# Reading a Nanobody Interface Around an Exposed Tryptophan

The most distinctive feature of this site is a tryptophan on a helix of the target, a VOC family protein from Cellulosimicrobium. Small alanines and a valine surround it, and acidic residues lie close by. The binder is a nanobody.

Target: MTMSVDVVTIDTTDVAVLSAWWAEQTGSRVRPGATTSFAMIDDASGVRIGFRYVADPTPGKNRAHLDLVTDDYEAESVRLQAAGATLVGRYVVDHYAWSTFTDPEGNEFCLSARRD

Starting nanobody: QVQLQESGGGLVQAGGSLRLSCAASGTTSNINYMGWYRQAPGKEREFVATILSNGYPIYADSVKGRFTISRDNAKNTVYLQMNSLKPEDTAVYYCAVLVRRSATSRVFNRYWGQGTQVTVSS

Predicted structure:
Amino acid sequence: MTMSVDVVTIDTTDVAVLSAWWAEQTGSRVRPGATTSFAMIDDASGVRIGFRYVADPTPGKNRAHLDLVTDDYEAESVRLQAAGATLVGRYVVDHYAWSTFTDPEGNEFCLSARRD
Amino acid sequence: QVQLQESGGGLVQAGGSLRLSCAASGTTSNINYMGWYRQAPGKEREFVATILSNGYPIYADSVKGRFTISRDNAKNTVYLQMNSLKPEDTAVYYCAVLVRRSATSRVFNRYWGQGTQVTVSS
């Protein structure tokens, strides 16, 4: 008997703002029943992302981050910056390219082209 | 310390418009985003709209297409243009700002205004 990932939860000082921002970037909606303490979204692949209020989130670089894929990597990189994500860097290894961004609360995440 | 002063509330007929303003004063150099929440009688305070420092707006679903948020960074002022108002928009509207504890901190303090009443009659 084993376990599986059900929800990836992000701590935040503003559940409504951060959940709405991520819902917009992933083309999803905040689930009904959101409160000031917790909200959830589903991305297109069915992965659940939760947002939990904390008054004092851990400072510095997040120790775990999301890796997202998109159909038009260059266009999505431009769109994310216009949406208030901050580009940290762009990387290429063996013909694979990805970018690292921070969300509006400074959580790092990566974006790459969907393979296949 | 940040102080917030809201203005622009009032009574308006359904379908009408109001424009709210909120000016931030005090230690304002580290303001991250500014926004609006509202609270109707007997209900919990709910998110309405926020605007990031680069001008990107985020709206609650219930106000999308009717409300427009904007900010003037030089004046540390946020505005909420409320069009096509409905009786269910009746609430006390609160300005809120998130301020970084330092220029490089990822930890924020939130400050609230005292609120301004918006009443939409049918």
């Amino acid at each position: 008997m084993t376990m599986s990932v059900d929800v990836v939860t992000i701590d935040t000082t503003d559940v409504a703002v951060l959940s709405a921002w991520w819902a917009e970037q992933t083309g999803s909606r905040v689930r009904p029943g959101a409160t000031t303490s917790f909200a959830m979204i589903d991305d297109a692949s069915g992965v659940r992302i939760g947002f939990r209020y904390v008054a004092d989130p851990t400072p510095g670089k997040n120790r775990a981050h999301l890796d997202l894929v998109t159909d038009d990597y260059e266009a999505e990189s431009v769109r994310l910056q216009a949406a208030g994500a901050t580009l940290v860097g762009r990387y290429v290894v063996d013909h694979y390219a990805w970018s690292t961004f921070t969300d509006p609360e400074g959580n790092e995440f990566c974006l790459s082209a969907r393979r296949d | 310390q940040v102080q917030l002063q809201e203005s622009g509330g009032g009574l308006v007929q359904a379908g009408g418009s109001l424009r709210l303003s909120c000016a931030a004063s005090g230690t304002t150099s580290n303001i991250n985003y500014m926004g609006w929440y509202r609270q109707a009688p007997g209900k919990e305070r709910e998110f309405v709209a926020t605007i990031l420092s680069n001008g990107y707006p985020i709206y609650a679903d219930s106000v999308k297409g009717r409300f427009t948020i904007s900010r003037d960074n030089a004046k540390n002022t946020v505005y909420l243009q409320m069009n096509s108002l409905k009786p269910e928009d009746t609430a006390v509207y609160y300005c809120a700002v998130l301020v970084r504890r330092s220029a490089t901190s990822r930890v924020f303090n939130r400050y609230w205004g005292q609120g301004t009443q918006v009443t939409v009659s049918s």

Residues are numbered sequentially along each chain. Every structure and every verdict on binding here was computed; none was measured in an experiment.

The tryptophan is the target's W21. In the starting model, the binder's Y56 and I58, both in CDR2, packed against it. Y56 also hydrogen-bonded to the target's E24 and Q25. Y33 in CDR1 and T50 in CDR2 lay on V17, while L52 met P104. In CDR3, R101 and R110 formed salt bridges with the target's D56 and D14, R106 reached the backbone of G60 and G106, and F108 packed on E105.

Each variant below is compared with the reference, meaning the best design up to that point. A variant predicted to bind better becomes the new reference.

## 1. T50F, Y56I and R110H

This variant combined T to F at position 50, Y to I at position 56 and R to H at position 110. Carrying all three, the binder was predicted to bind far worse than the reference, which stayed in place.

In the reference, T50 packed on V17, Y56 combined packing on W21 and A83 with hydrogen bonds to E24 and Q25, and R110 paired with D14. The variant had no reliable predicted placement, so its new contacts can't be read. Isoleucine cannot make the tyrosine's side-chain hydrogen bonds, which may have contributed, but the three effects can't be separated.

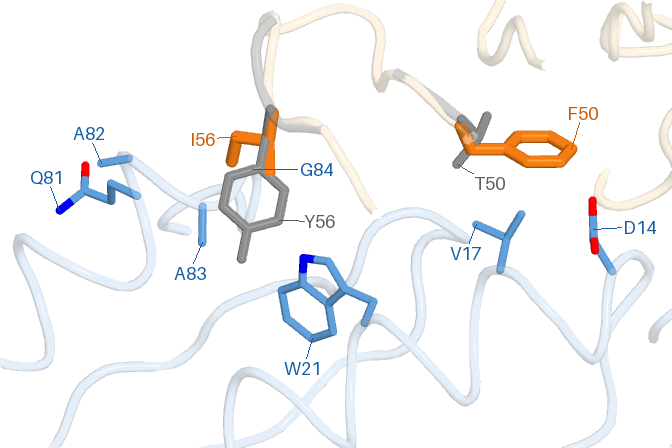
Close-up of Y56I and T50F laid onto the earlier design's pose, near V17, W21 and A83, with old side chains gray, new ones orange and target residues blue. Each close-up shows one of several predicted models, with close polar atoms joined by dashes; a bond that most other predictions lack is treated as absent in the text.

## 2. Y33R, L52K and R101K

Here Y became R at position 33, L became K at position 52, and R became K at position 101. Together, these replacements produced much looser predicted binding than the reference, which was kept.

Y33 had packed on V17 and L52 on P104, while R101 held a salt bridge with D56. Two of the replacements put positive charge where uncharged side chains had packed, a plausible source of trouble. The model could not settle on a pose, however, and nothing here isolates one change.

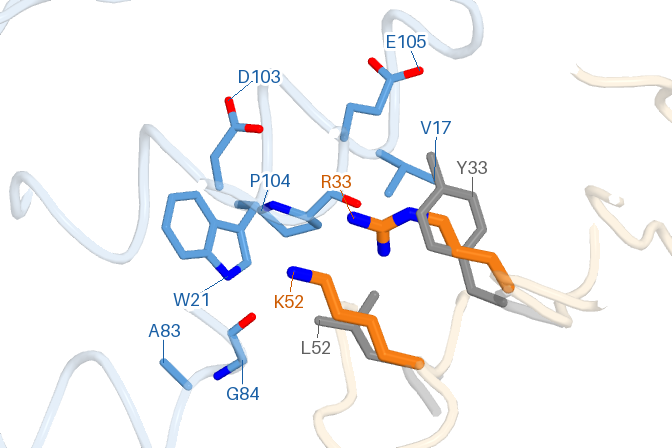
Close-up of Y33R and L52K laid onto the earlier design's pose, near the target's V17, P104 and E105.

## 3. Y33F, Y56L and R106N

The next variant had Y to F at position 33, Y to L at position 56 and R to N at position 106. With these made, the predicted interaction with the target was severely undermined, and the reference did not change.

Y33 had packed on V17, Y56 had both packed and hydrogen-bonded beside W21, and R106 had reached the backbone of G60 and G106. Leucine can't replace the hydrogen bonds of Y56, and asparagine is much shorter than arginine. Either could matter, but the binder's position was too uncertain to show which did.

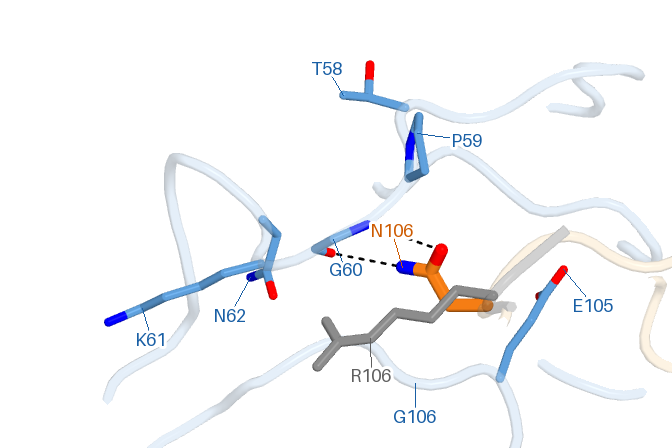
Close-up of R106N near the target's G60, E105 and G106.

## 4. Y59Q

This was a single replacement in CDR2, Y to Q at position 59. When it was introduced into the reference, predicted binding held steady, and the reference was retained.

Y59 had only grazed the target's E24, and Q59 made no lasting contact at all. With so little interaction to lose, the flat result is unsurprising. Position 59 appears to sit at the margin of the interface.

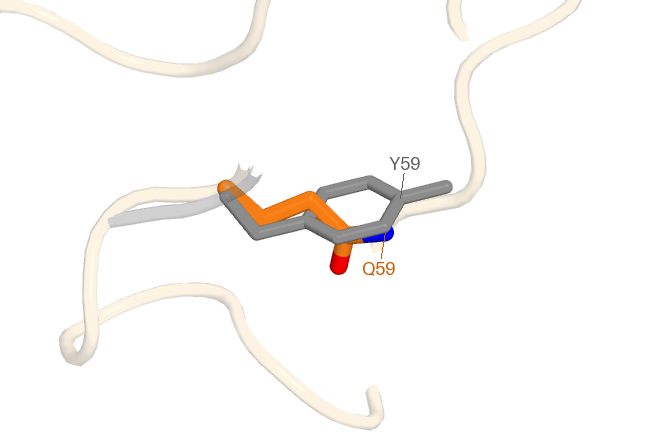
Close-up of Y59Q, with no target residue close enough to be drawn.

## 5. Y33N

One CDR1 residue changed: Y to N at position 33. The variant was classed as affinity-reducing by prediction, so the reference stood.

Y33 had packed on the target's V17; N33 hardly reached it. Asparagine is smaller and more polar than tyrosine, and it probably covered this nonpolar residue less well.

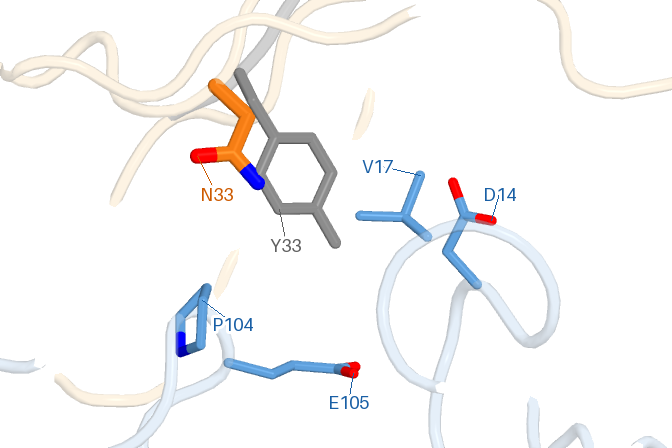
Close-up of Y33N near the target's D14, V17 and P104.

## 6. I58L and N109D

This variant joined I to L at position 58 in CDR2 with N to D at position 109 in CDR3. Carrying both, the binder was predicted to bind better than the reference, and it became the new reference.

I58 had packed on A20 and W21. L58 kept both contacts and added E24. Position 109 touched nothing steadily before or after, while the unchanged Y33 gained a hydrogen bond to D14. The broader contact of L58 fits the improvement, but the two replacements were not tested apart.

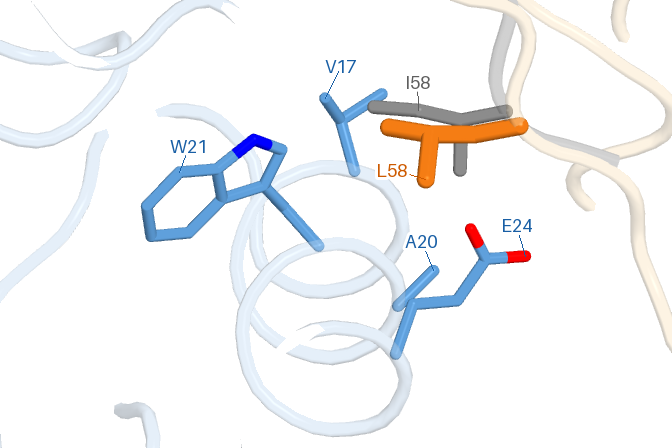
Close-up of I58L near the target's A20, W21 and E24.

## 7. L58M and F108H

Two replacements were made in the new reference: L to M at position 58 and F to H at position 108. Compared with it, they produced much looser predicted binding, and they were not carried forward.

M58 still packed on A20 and W21 but lost E24. H108 stayed against E105, as F108 had, and Y33 lost its hydrogen bond to D14. These losses point in the right direction, though they seem modest for so large a drop, and the pair can't be untangled.

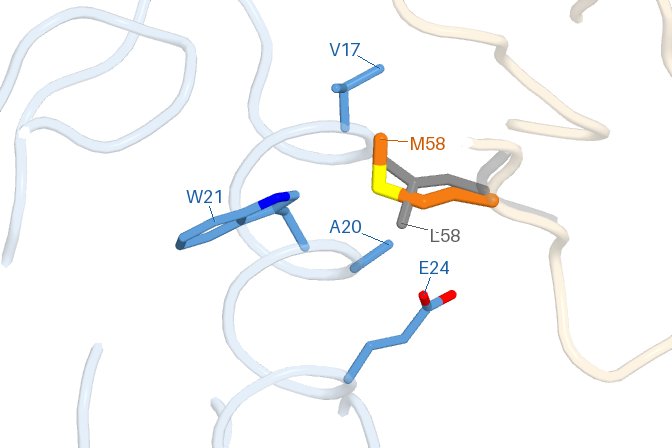
Close-up of L58M near the target's A20, W21 and E24.

## 8. Y56F

This single replacement, Y to F at position 56, removed only a hydroxyl group. Once it was made, the predicted interaction with the target was weakened, and the reference remained.

F56 still packed on W21 and A83, just as Y56 had. What disappeared were the hydrogen bonds to E24 and Q25. Since the aromatic packing survived, the lost polar contacts are the likely reason for the decline.

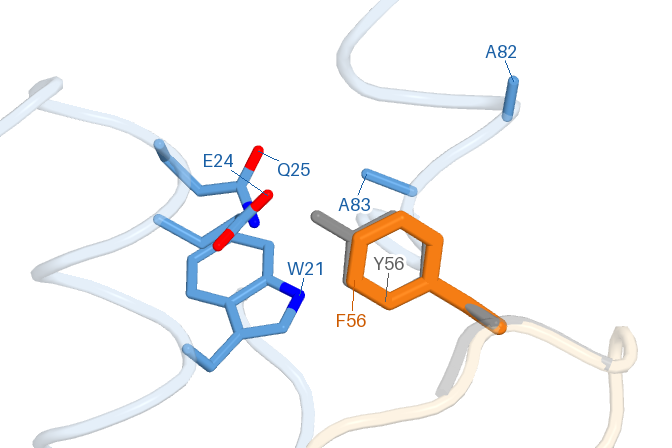
Close-up of Y56F near the target's W21, E24, Q25 and A83.

## 9. Y33W and R106T

Here Y became W at position 33 and R became T at position 106. When both were introduced into the reference, predicted binding stayed about level, so the reference was unchanged.

W33 packed on D14 and V17 as Y33 had, and added P104, but the hydrogen bond to D14 was gone. At position 106, arginine's salt bridge with E108 and its contacts with G60 and G106 gave way to glancing touches on T58, P59 and G60. Gains at one position may have offset losses at the other, but the paired test can't confirm it.

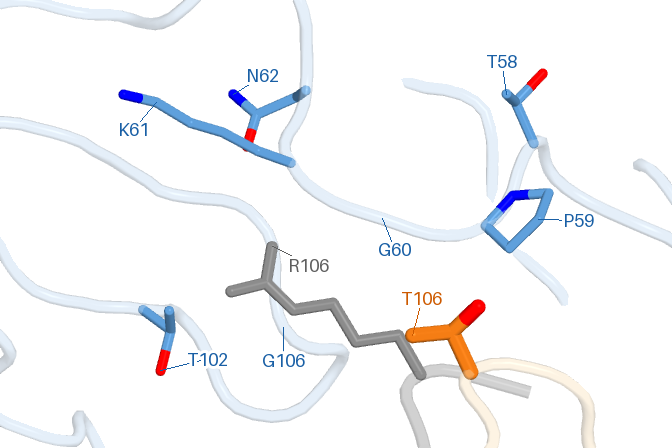
Close-up of R106T near the target's T58, P59, G60 and G106.

## 10. R106Q

This variant changed CDR3 alone, with R to Q at position 106. The predicted classification was affinity-reducing, and the reference was kept.

Q106 kept packing on G106 and a hydrogen bond to its backbone, but lost G60 and the salt bridge with E108. Glutamine is shorter than arginine and uncharged, so it could not restore that ionic contact. This probably contributed to the weaker prediction.

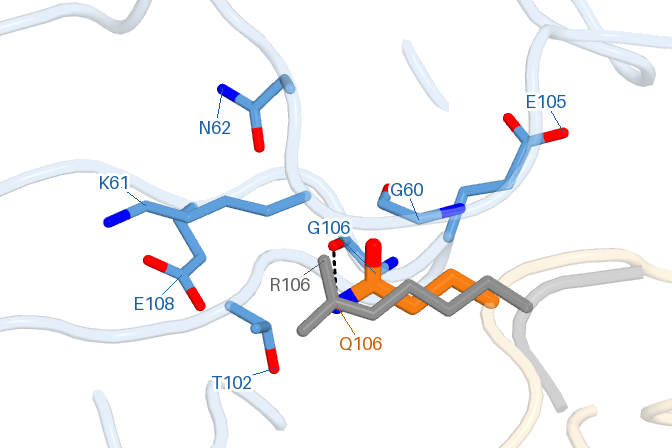
Close-up of R106Q near the target's G60, G106 and E108.

## 11. L98N, R106L and F108M

Three CDR3 replacements came together: L to N at position 98, R to L at position 106 and F to M at position 108. The binder carrying them was predicted to bind better than the reference, and it took over that role.

N98 hydrogen-bonded to D14, where L98 had only brushed T13. L106 gave up arginine's polar contacts but still packed on G106. M108 left E105, and its backbone hydrogen-bonded to T13. Elsewhere, K64 gained a salt bridge with E24, R101 a hydrogen bond to the backbone of A55, and Y33 packing on P104. Y33 also lost its hydrogen bond to D14, among other losses. The new polar contacts may outweigh what was lost, but no single replacement can claim the gain.

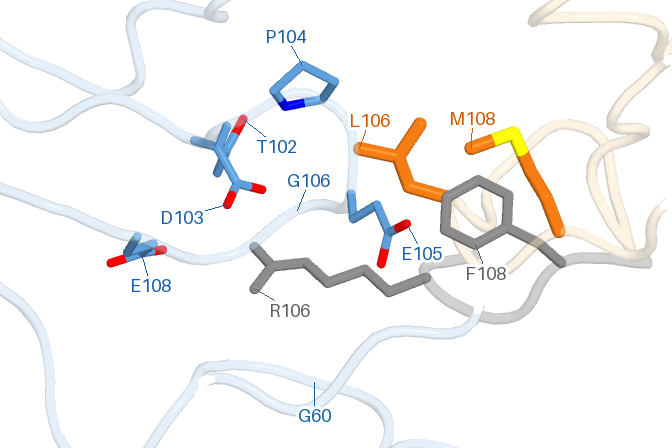
Close-up of R106L and F108M near the target's E105, G106 and E108.

## 12. Y33N and V107S

Y to N at position 33 returned, now in the new reference and alongside V to S at position 107. Together they produced looser predicted binding than the reference, which was retained.

Y33 had packed on V17 and P104; N33 only skimmed D14 and V17. V107 had packed on P57, whereas S107 made no steady contact. R101 also lost its hydrogen bond to the backbone of A55. Both replacements swapped a larger side chain for a smaller, polar one, and reduced packing probably hurt, though the shares are unknown.

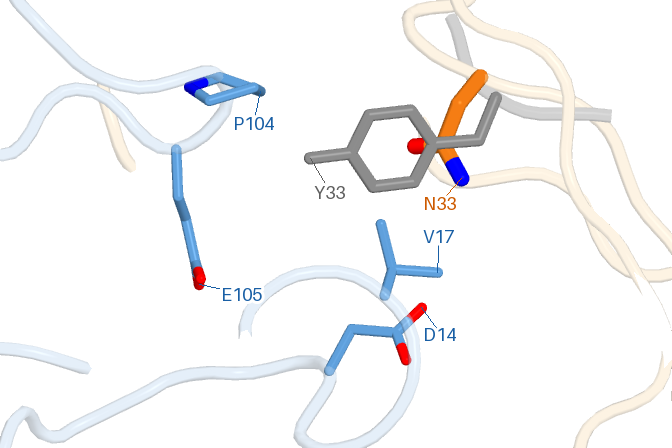
Close-up of Y33N in the newer reference, near the target's D14, V17 and P104.

## 13. R101L

A single CDR3 replacement followed, R to L at position 101. With it, the predicted interaction was badly undermined, and the reference stayed.

R101 had formed a salt bridge with D56 and a hydrogen bond to the backbone of A55. L101 had no steady contact with the target, and V107 lost its packing on P57. Leucine carries no charge to pair with D56, the most likely reason for the large drop.

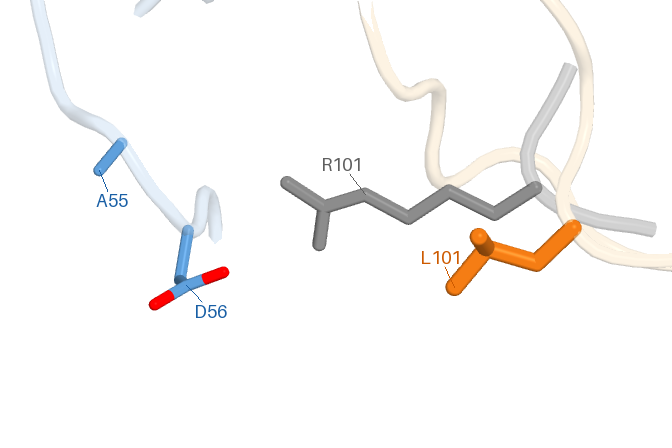
Close-up of R101L near the target's A55 and D56.

## 14. L58P

This variant changed L to P at position 58, in the middle of the CDR2 contact. Predicted binding declined sharply when it was introduced, and the reference was not replaced.

L58 had packed on A20, W21 and E24. With P58, no trustworthy arrangement of the two proteins emerged. Proline restricts the backbone and has a smaller side chain than leucine; either might disturb this contact, but the model can't say which.

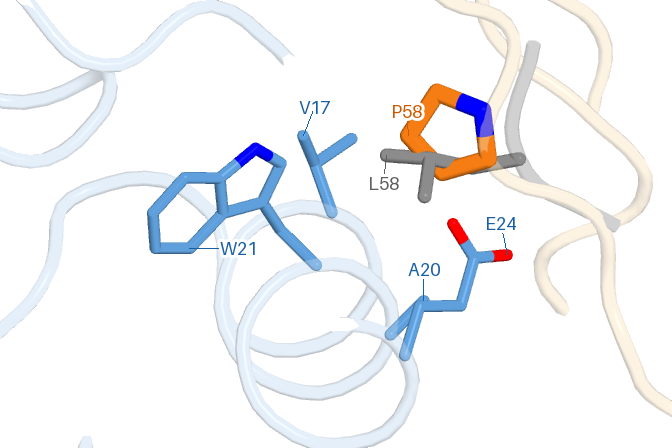
Close-up of L58P near the target's A20, W21 and E24.

## 15. R110K

Here one positive residue replaced another, R to K at position 110 in CDR3. The variant was classed as affinity-enhancing by prediction and became the reference.

K110 kept the salt bridge with D14 that R110 had made. The only other listed change was a loss: L106 no longer packed on G106. Retained charge explains why lysine was tolerated, but the contacts don't explain why it came out ahead.

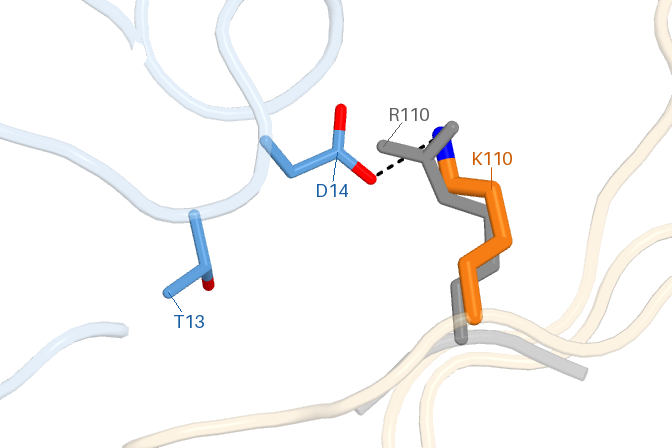
Close-up of R110K near the target's T13 and D14.

## 16. N98A and R101K

This variant paired N to A at position 98 with R to K at position 101. Carrying both, the binder was predicted to bind far worse than the reference, which held its place.

A98 lost the hydrogen bond N98 had made to D14. K101 merely grazed D56, without arginine's salt bridge or its hydrogen bond to the backbone of A55. Y33 and Y37 made new contacts with D14, and Y56 one with E24, but these evidently did not compensate. Lost polar contacts fit the result, without showing which replacement cost more.

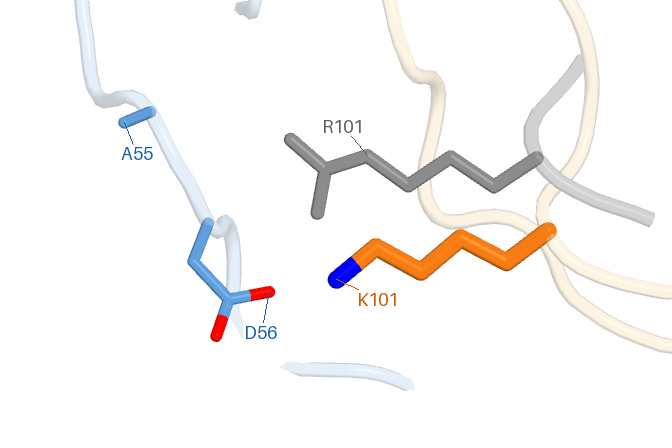
Close-up of R101K near the target's A55 and D56.

## 17. L106Y

This replacement was L to Y at position 106. Compared with the reference, it gave equivalent predicted binding, so L106 was kept.

L106 had packed on E105. Y106 covered P104, E105 and G106, yet the wider contact brought no predicted benefit. The contacts alone don't explain why.

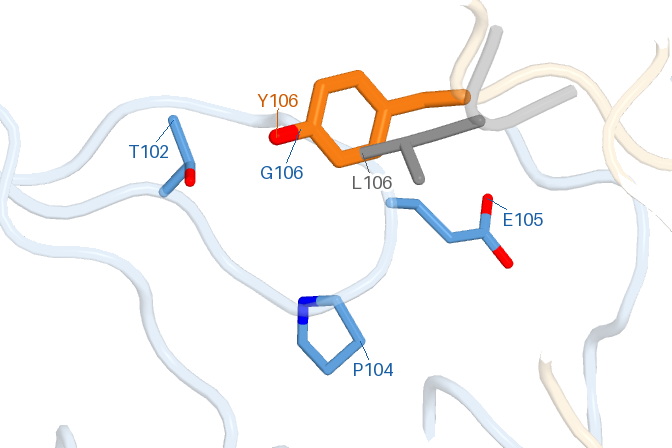
Close-up of L106Y near the target's P104, E105 and G106.

## The best design and what this target wants

The best design overall was the R110K variant. It differs from the start by I58L, L98N, R106L, F108M, N109D and R110K, and its predicted binding is far better.

Final nanobody: QVQLQESGGGLVQAGGSLRLSCAASGTTSNINYMGWYRQAPGKEREFVATILSNGYPLYADSVKGRFTISRDNAKNTVYLQMNSLKPEDTAVYYCAVNVRRSATSLVMDKYWGQGTQVTVSS

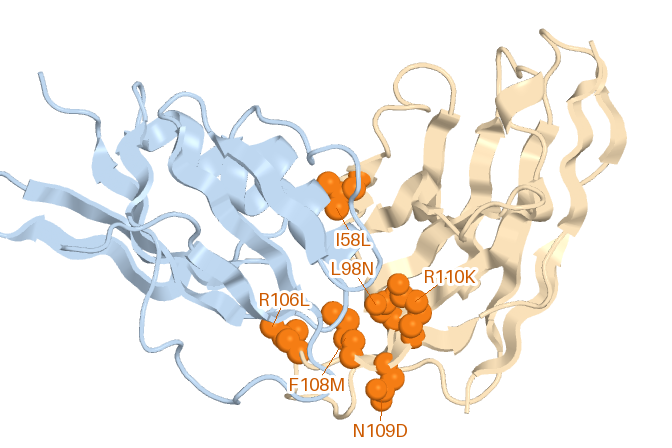
The whole final complex, with the target pale blue, the binder pale orange and the side chains that differ from the start shown as orange spheres.

Around W21, the predictions favor a tyrosine at binder position 56, which offers both an aromatic face and hydrogen bonding; phenylalanine kept only the packing and fared worse. Beside it, position 58 favors leucine. Proline was strongly disfavored there, and methionine did badly in a paired test.

Position 33 favors a large aromatic residue over V17. Asparagine was worse both alone and in combination, while tryptophan was tolerated alongside another change.

The acidic residues want positive partners. Arginine at position 101 looks central to pairing with D56: leucine was far worse alone, and lysine failed in both combinations that included it. Opposite D14, position 110 accepts arginine and favors lysine, and asparagine at 98 adds a hydrogen bond in the best model.

Position 106 is less easily summarized. Glutamine was worse than arginine, yet leucine belonged to an improved combination, and tyrosine later matched it. Position 59 seems free to vary.

Overall, the predictions favor keeping the packing around W21 and V17 and the charged pairs at D14 and D56, and avoiding replacements that give up either.